Redesigning a minibinder against a Cytophagales response regulatory protein

The target is a response regulatory domain-containing protein from Cytophagales.

Target sequence: METKHVLMIDDDEDDFLLLQIAFQQHAPWLKLTWFESSDAFLSSRVWLHQPIHLFVFDLLIGENEPHWQADLRQQIGCEAVPMVIHSGSELAGNRDDMLDEGAVDFLVKPSTTDETRQVVERMLLHVA

Starting binder: QRRRRGGTPAGRREERERRERRIALRAEMLVPLLRVLARVRDPARARALADLAAKASPRFMELLAQ

Co-folded model of the target and the binder:
């Protein structure tokens, strides 16, 4: 099975640690790289050196402007890389807005171990 | 204007309950992490899993103490 690279931007390290545990349990062949901010990601220049097969973006990151996810992908020329939104909120308006802006899925952060497995399975559907 | 569940009393209660369940999930996920670590044979992966456990365990257990 070919190794795939998932890139996560989320300012909550615990959400990263949870997702990393979930990957180790359900999809250990996926590589997960985490940045706590858009600025940290941009400074790393990681997209210039490693392929990225899926973005996992938190819906709300502190001081970020609305629509920062699509703007970031356009800024670095990665619009062809699928993105999913990983949100603690189920607000329907945010879901529709993100799908209109090019997200391939909108995933609510899990609250149970079964939901955690489901989130990983849905991310796997979108890994190109 | 979308109605925000967090803005009503029922919506605020629901959001608190979800937050509490997500906090509990952190500790619950330590079990599958330790099970994977106990079964892994590859030394490099074992090291990475041990590092993950060392980072996650105190953070997630401390949240339960609240």

Every structure and outcome here is a computed prediction, not a laboratory measurement.

True or false: R5F, R45K and F60Y together strengthen predicted binding? Binder R5 grazes target L91, R45 hydrogen-bonds to target Q24 and rests on P28, and F60 lies against target D14, L17 and L18.

Result: False; predicted binding is far weaker, and the starting binder remains the working design. The mutant has no reliable pose, so contacts cannot show which substitution is responsible.

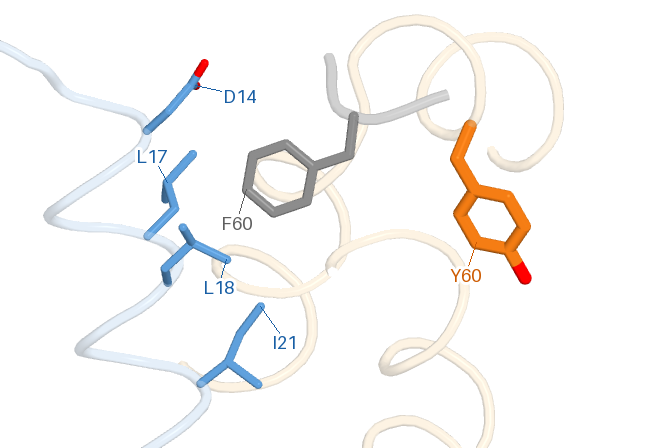
F60Y is overlaid on the earlier design's pose, with the old side chain gray, the new one orange, and target D14, L17, L18 and I21 blue. The close-ups each come from a single predicted structure, whose polar contacts are dashed; only those that persist from model to model count as bonds in the text.

Does the R21S, L25H, L52I mutant gain or lose computed affinity? Binder R21 skims target S111, L25 covers the target stretch from P110 to T113, and L52 meets target Q20 and I21.

Result: It loses a great deal of predicted affinity. No convincing complex forms. Polar histidine may be a poor replacement for a well-packed leucine, though its effect is not isolated.

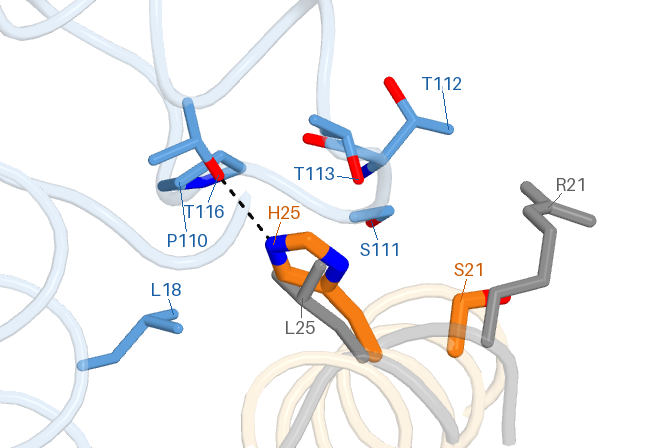
L25H and R21S are shown with target L18, P110 to T113, and T116.

What would you expect from V36L, L49M and L63A? Binder V36 only just reaches target Q24 and Q25, L49 leans on target Q24, and L63 brushes target D14.

Result: Expect stronger binding, probably, and this becomes the working design. Binder L36 and M49 touch what their predecessors did, while A63 has no lasting contact. Elsewhere, binder L25 gains target L18, A56 gains target L17, and R26 forms a salt bridge with target D15. The benefit may come from a subtle resettling of both binder helices.

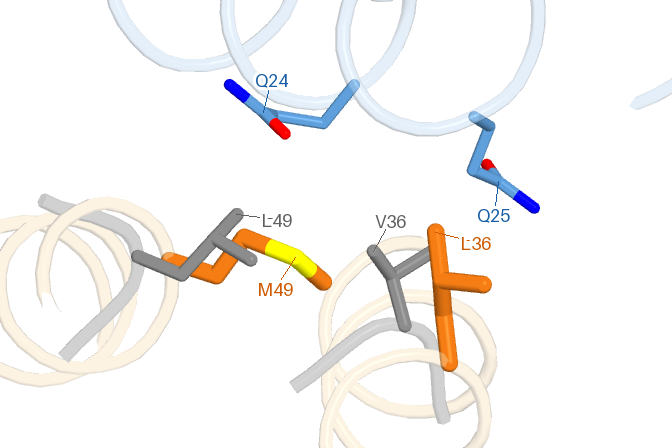
V36L and L49M appear beside target Q24 and Q25.

Is L33E expected to increase affinity? L33, in the binder's first helix, sits against target I21.

Result: No; a large decrease is expected. The mutant cannot be placed with confidence. The likely cause is the cost of pulling a charged glutamate out of water to face a greasy isoleucine.

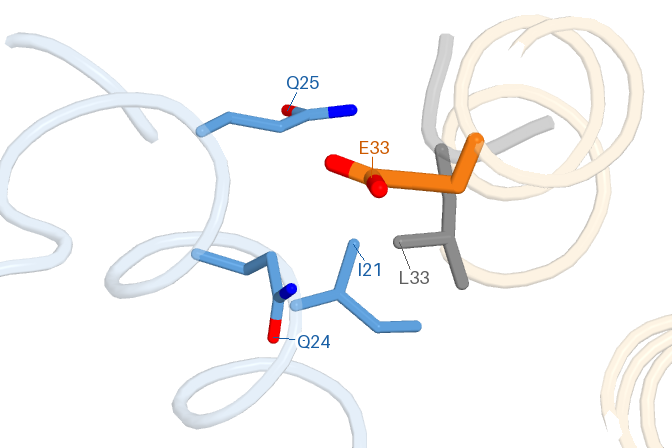
L33E is shown near target I21, Q24 and Q25.

After L25Y, E28D and R59H, is the binder predicted to bind more or less avidly? Binder L25 contacts target L18 and P110 to T113, E28 has no regular partner, and R59 forms salt bridges with target E13 and D14.

Result: Far less avidly, the prediction suggests. No dependable pose emerges. Histidine is shorter than arginine and mostly neutral, so lost salt bridges are one plausible cause.

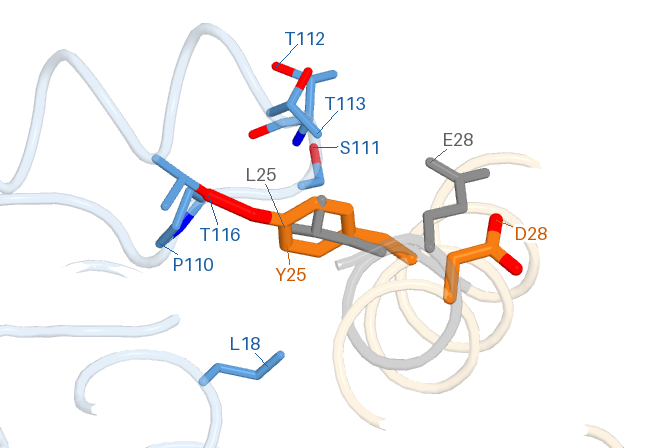
L25Y and E28D appear with target L18, P110 to T113, and T116.

Suppose someone swapped in P32I, replacing a first-helix proline that rests on target Q25. Would that be an upgrade?

Result: Yes, a predicted upgrade, and it joins the working design. Binder I32 keeps target Q25 and adds T113. Binder E28 also gains target T113, while M29 loses it and R26 gives up salt bridges to target D12 and D15. Isoleucine probably helps by offering more nonpolar surface and restoring a helical backbone hydrogen bond that proline cannot donate.

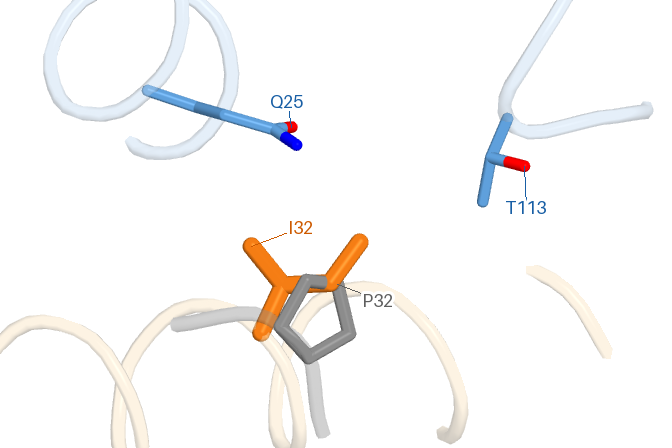
P32I is shown with target Q25 and T113.

True or false: R22L, L25M and L33G strengthen predicted binding? Binder R22 pairs with target D15 and touches S111, L25 lies on target L18 and S111 to T113, and L33 covers target I21.

Result: False; modelled binding gets weaker. Binder M25 keeps leucine's partners, but L22 loses the salt bridge and G33 hardly reaches target I21. Either loss could matter, as could glycine's tendency to loosen helices.

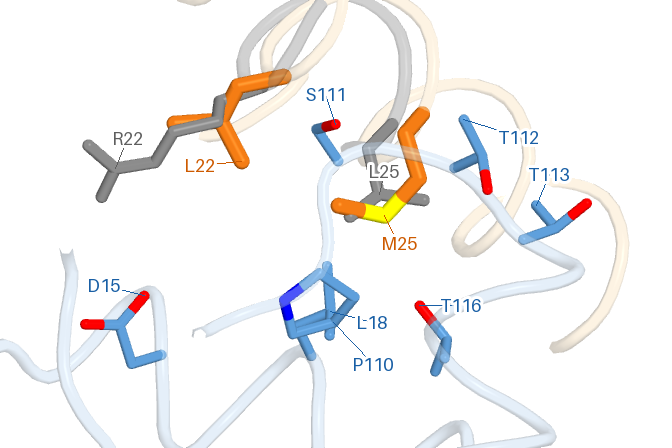
L25M and R22L appear with target D15, L18, P110 to T113, and T116.

Does the R18N, R21Y, R45Y mutant gain or lose modelled affinity? Binder R18 grazes target G88, V108 and K109, and R21 grazes target S111. Binder R45 meets target P28 and hydrogen-bonds to both the side chain and backbone of Q24.

Result: Predicted affinity falls sharply. With no trustworthy pose, the cause is uncertain, but tyrosine is unlikely to reproduce binder R45's hydrogen bonding.

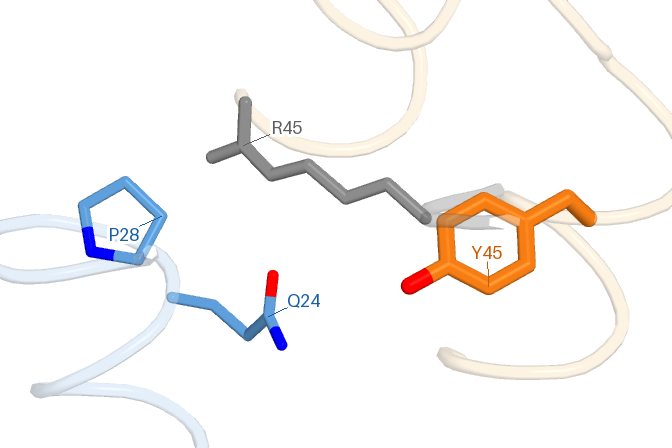
R45Y is overlaid on the earlier design's pose beside target Q24 and P28.

What would you expect from R26W, E28Q and L36I? Binder R26 forms a salt bridge with target D14 and touches L18, E28 meets target T113, and L36 meets target Q25.

Result: Expect much weaker binding. Binder W26 spreads over target D14, L17 and L18 without the salt bridge, while Q28 and I36 stay in contact. Binder R45, A56 and F60 each lose some packing, hinting that the bulky ring displaces the second helix.

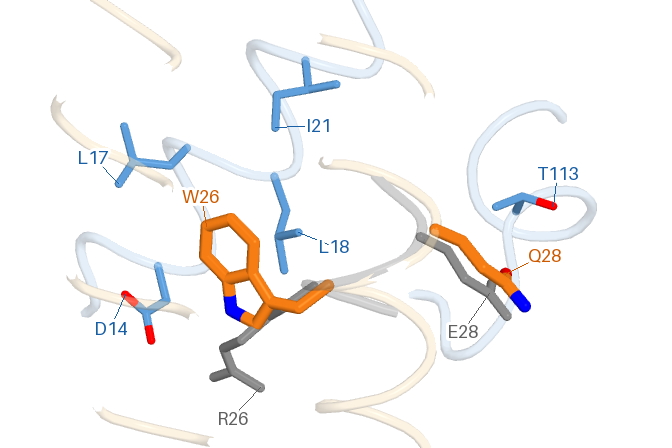
R26W and E28Q are shown with target D14, L17, L18, I21 and T113.

Are L25Y, R26Y and A63L expected to increase affinity? Binder L25 rests on target L18 and S111 to T113, R26 engages target D14 and L18, and A63 has no consistent contact.

Result: Yes, an increase is expected, and all three enter the working design. Binder Y25 covers target L18 and P110 to T112 and hydrogen-bonds to T116. Binder Y26 keeps arginine's packing and hydrogen-bonds to target D14, while L63 stays unengaged. Binder R22 gains a salt bridge to target D12, though F60 lets go of target D14 and L17. Tyrosine's ring and hydroxyl plausibly suit this partly greasy, partly polar surface. L25Y also appeared in an earlier losing mutant, so its company evidently matters.

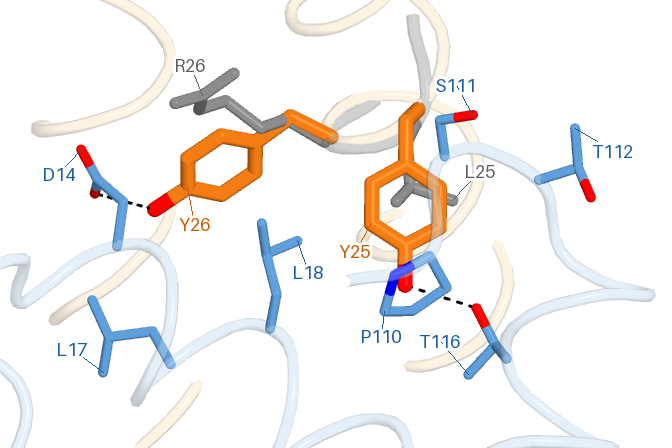
L25Y and R26Y appear with target D14, L17, L18, P110 to T112, and T116.

After L30I, I32P and R59L, is modelled binding more or less avid? Binder L30 brushes target I21, I32 spans target Q25 and T113, and R59 pairs with target E13 and D14.

Result: Much less avid, by prediction, with no credible pose. Returning proline to the helix and removing the positive charge beside two acids may both contribute.

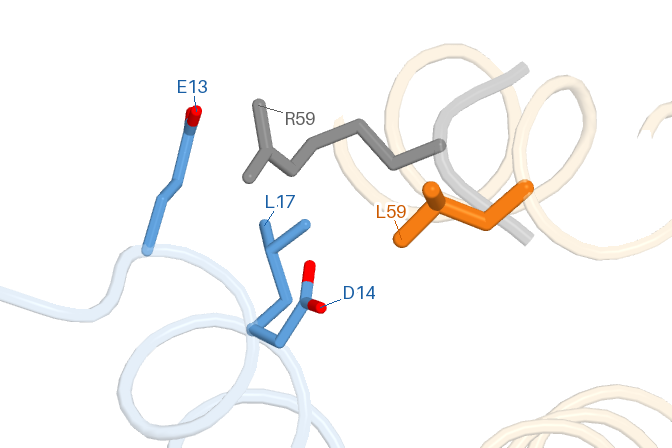
R59L is shown with target E13, D14 and L17.

Suppose someone swapped in Q1N, M29L and L36F. Would that be an upgrade? Binder Q1 is an unengaged loop residue, M29 nestles among target L18, I21, A22 and T116, and L36 lies on target Q24 and Q25.

Result: No, a steep predicted downgrade. The complex is too uncertain to inspect. Branched leucine may fit poorly where flexible methionine did, or phenylalanine may be too large at position 36.

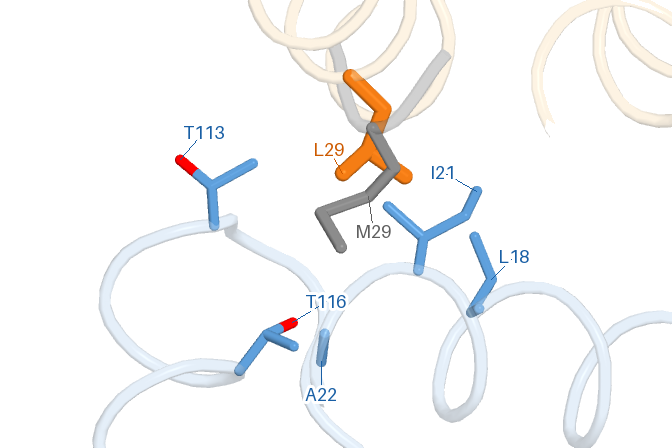
M29L appears among target L18, I21, A22, T113 and T116.

True or false: Y25F, M49L and A53L strengthen predicted binding? Binder Y25 covers target L18 and P110 to T112 and hydrogen-bonds to T116, M49 touches target Q24, and A53 has no stable partner.

Result: False; computed binding is essentially unchanged, and the working design stays. Binder F25 trades the hydrogen bond for packing against target T116, L49 still meets target Q24, and L53 adds no contact. The ring at position 25 may matter more than its hydroxyl.

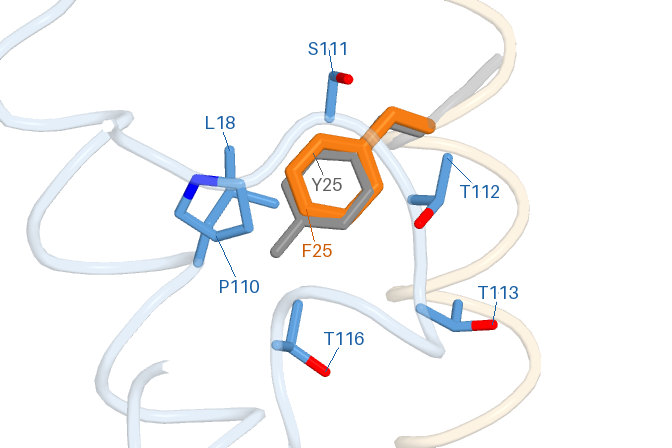
Y25F is shown with target L18, P110 to T113, and T116.

Does the R2D, R45H, L52F mutant gain or lose computed affinity? Binder R2 is in a loop without lasting contacts, R45 holds target Q24 and P28, and L52 sits on target L17, Q20 and I21.

Result: It loses heavily in predicted affinity. Binder D2 remains unengaged and F52 keeps leucine's partners. Binder H45 still hydrogen-bonds to target Q24 but misses its backbone and P28, and binder M49 loses target Q24. Histidine's shorter reach is a likely contributor.

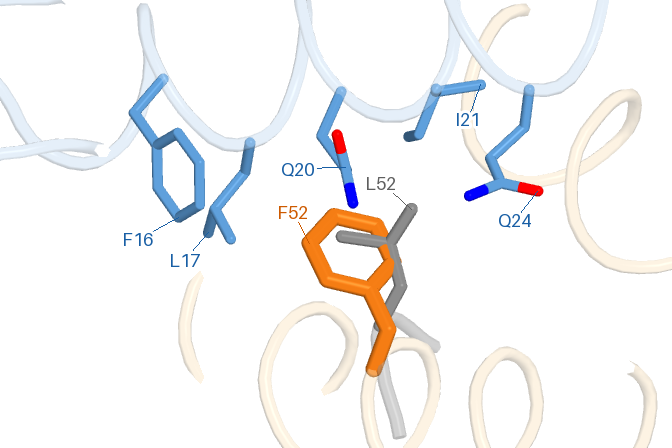
L52F appears with target F16, L17, Q20, I21 and Q24.

What would you expect from Y26R, L30I and I32N? Binder Y26 hydrogen-bonds to target D14 and lies against L18, L30 skims target I21, and I32 covers target Q25 and T113.

Result: Expect weaker binding, most likely. Binder R26 regains its salt bridge with target D14 and I30 changes little, but N32 makes only glancing contact and R22 loses its salt bridges to target D12 and D15. Those losses seem to outweigh the gains, including a hydrogen bond from binder E28 to target T113.

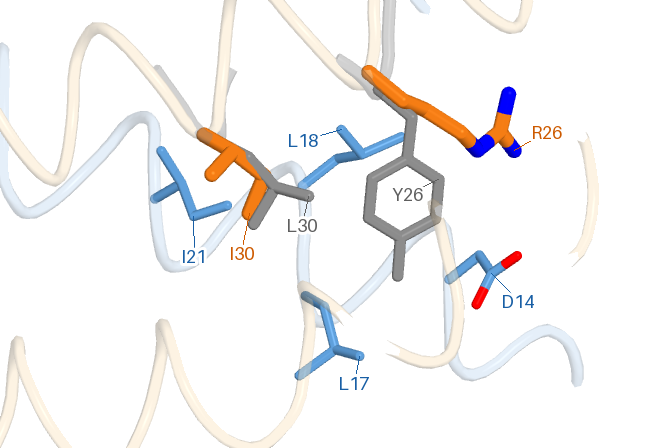
Y26R and L30I are shown with target D14, L17, L18 and I21.

Are R22H, Y26F and L36F expected to increase affinity? Binder R22 pairs with target D12 and D15, Y26 hydrogen-bonds to target D14, and L36 rests on target Q24 and Q25.

Result: No; a large decrease is expected. Binder H22 touches target D14 and hydrogen-bonds to D15 but makes no salt bridges. Binder F26 still packs but cannot hydrogen-bond to target D14, and F36 slips out of contact. A poorer match to the acidic patch probably explains part of the drop.

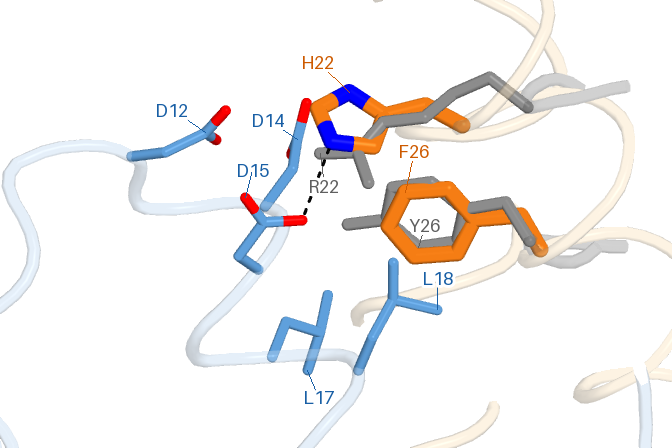
R22H and Y26F appear with target D12, D14, D15, L17 and L18.

The best design overall carries L25Y, R26Y, P32I, V36L and L49M, with position 63 back to leucine. It has a confidently modelled interface and is predicted to bind far better than the starting binder.

Final binder: QRRRRGGTPAGRREERERRERRIAYYAEMLVILLRLLARVRDPARARAMADLAAKASPRFMELLAQ

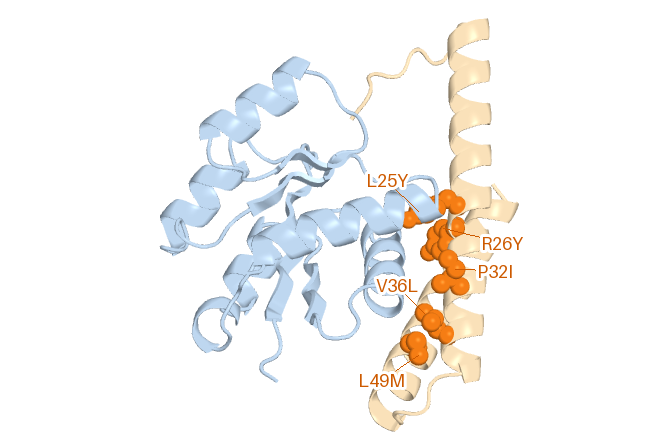
The final complex shows the target in pale blue and the binder in pale orange, with side chains that differ from the start as orange spheres.

The predictions favor a nonpolar center with polar anchors around it. Binder M29, L33, L52 and A56 cover the target's helical patch around L17, L18 and I21, while binder I32, L36 and M49 extend the packing over target Q24 and Q25. Binder position 25 accommodates an aromatic ring against the target's P110 to T112 loop, and position 26 does best in designs with tyrosine, which both packs and hydrogen-bonds to target D14.

At the edges, the predictions favor binder arginines: R22 for target D12 and D15, R59 for target E13 and D14, and R45 for target Q24 and P28. The clearest things to avoid, each tested alone, are glutamate at binder position 33 and proline at 32. Replacing those arginines or M29, or placing phenylalanine at 36 or tryptophan or phenylalanine at 26, also looks risky, though that evidence comes only from combined substitutions.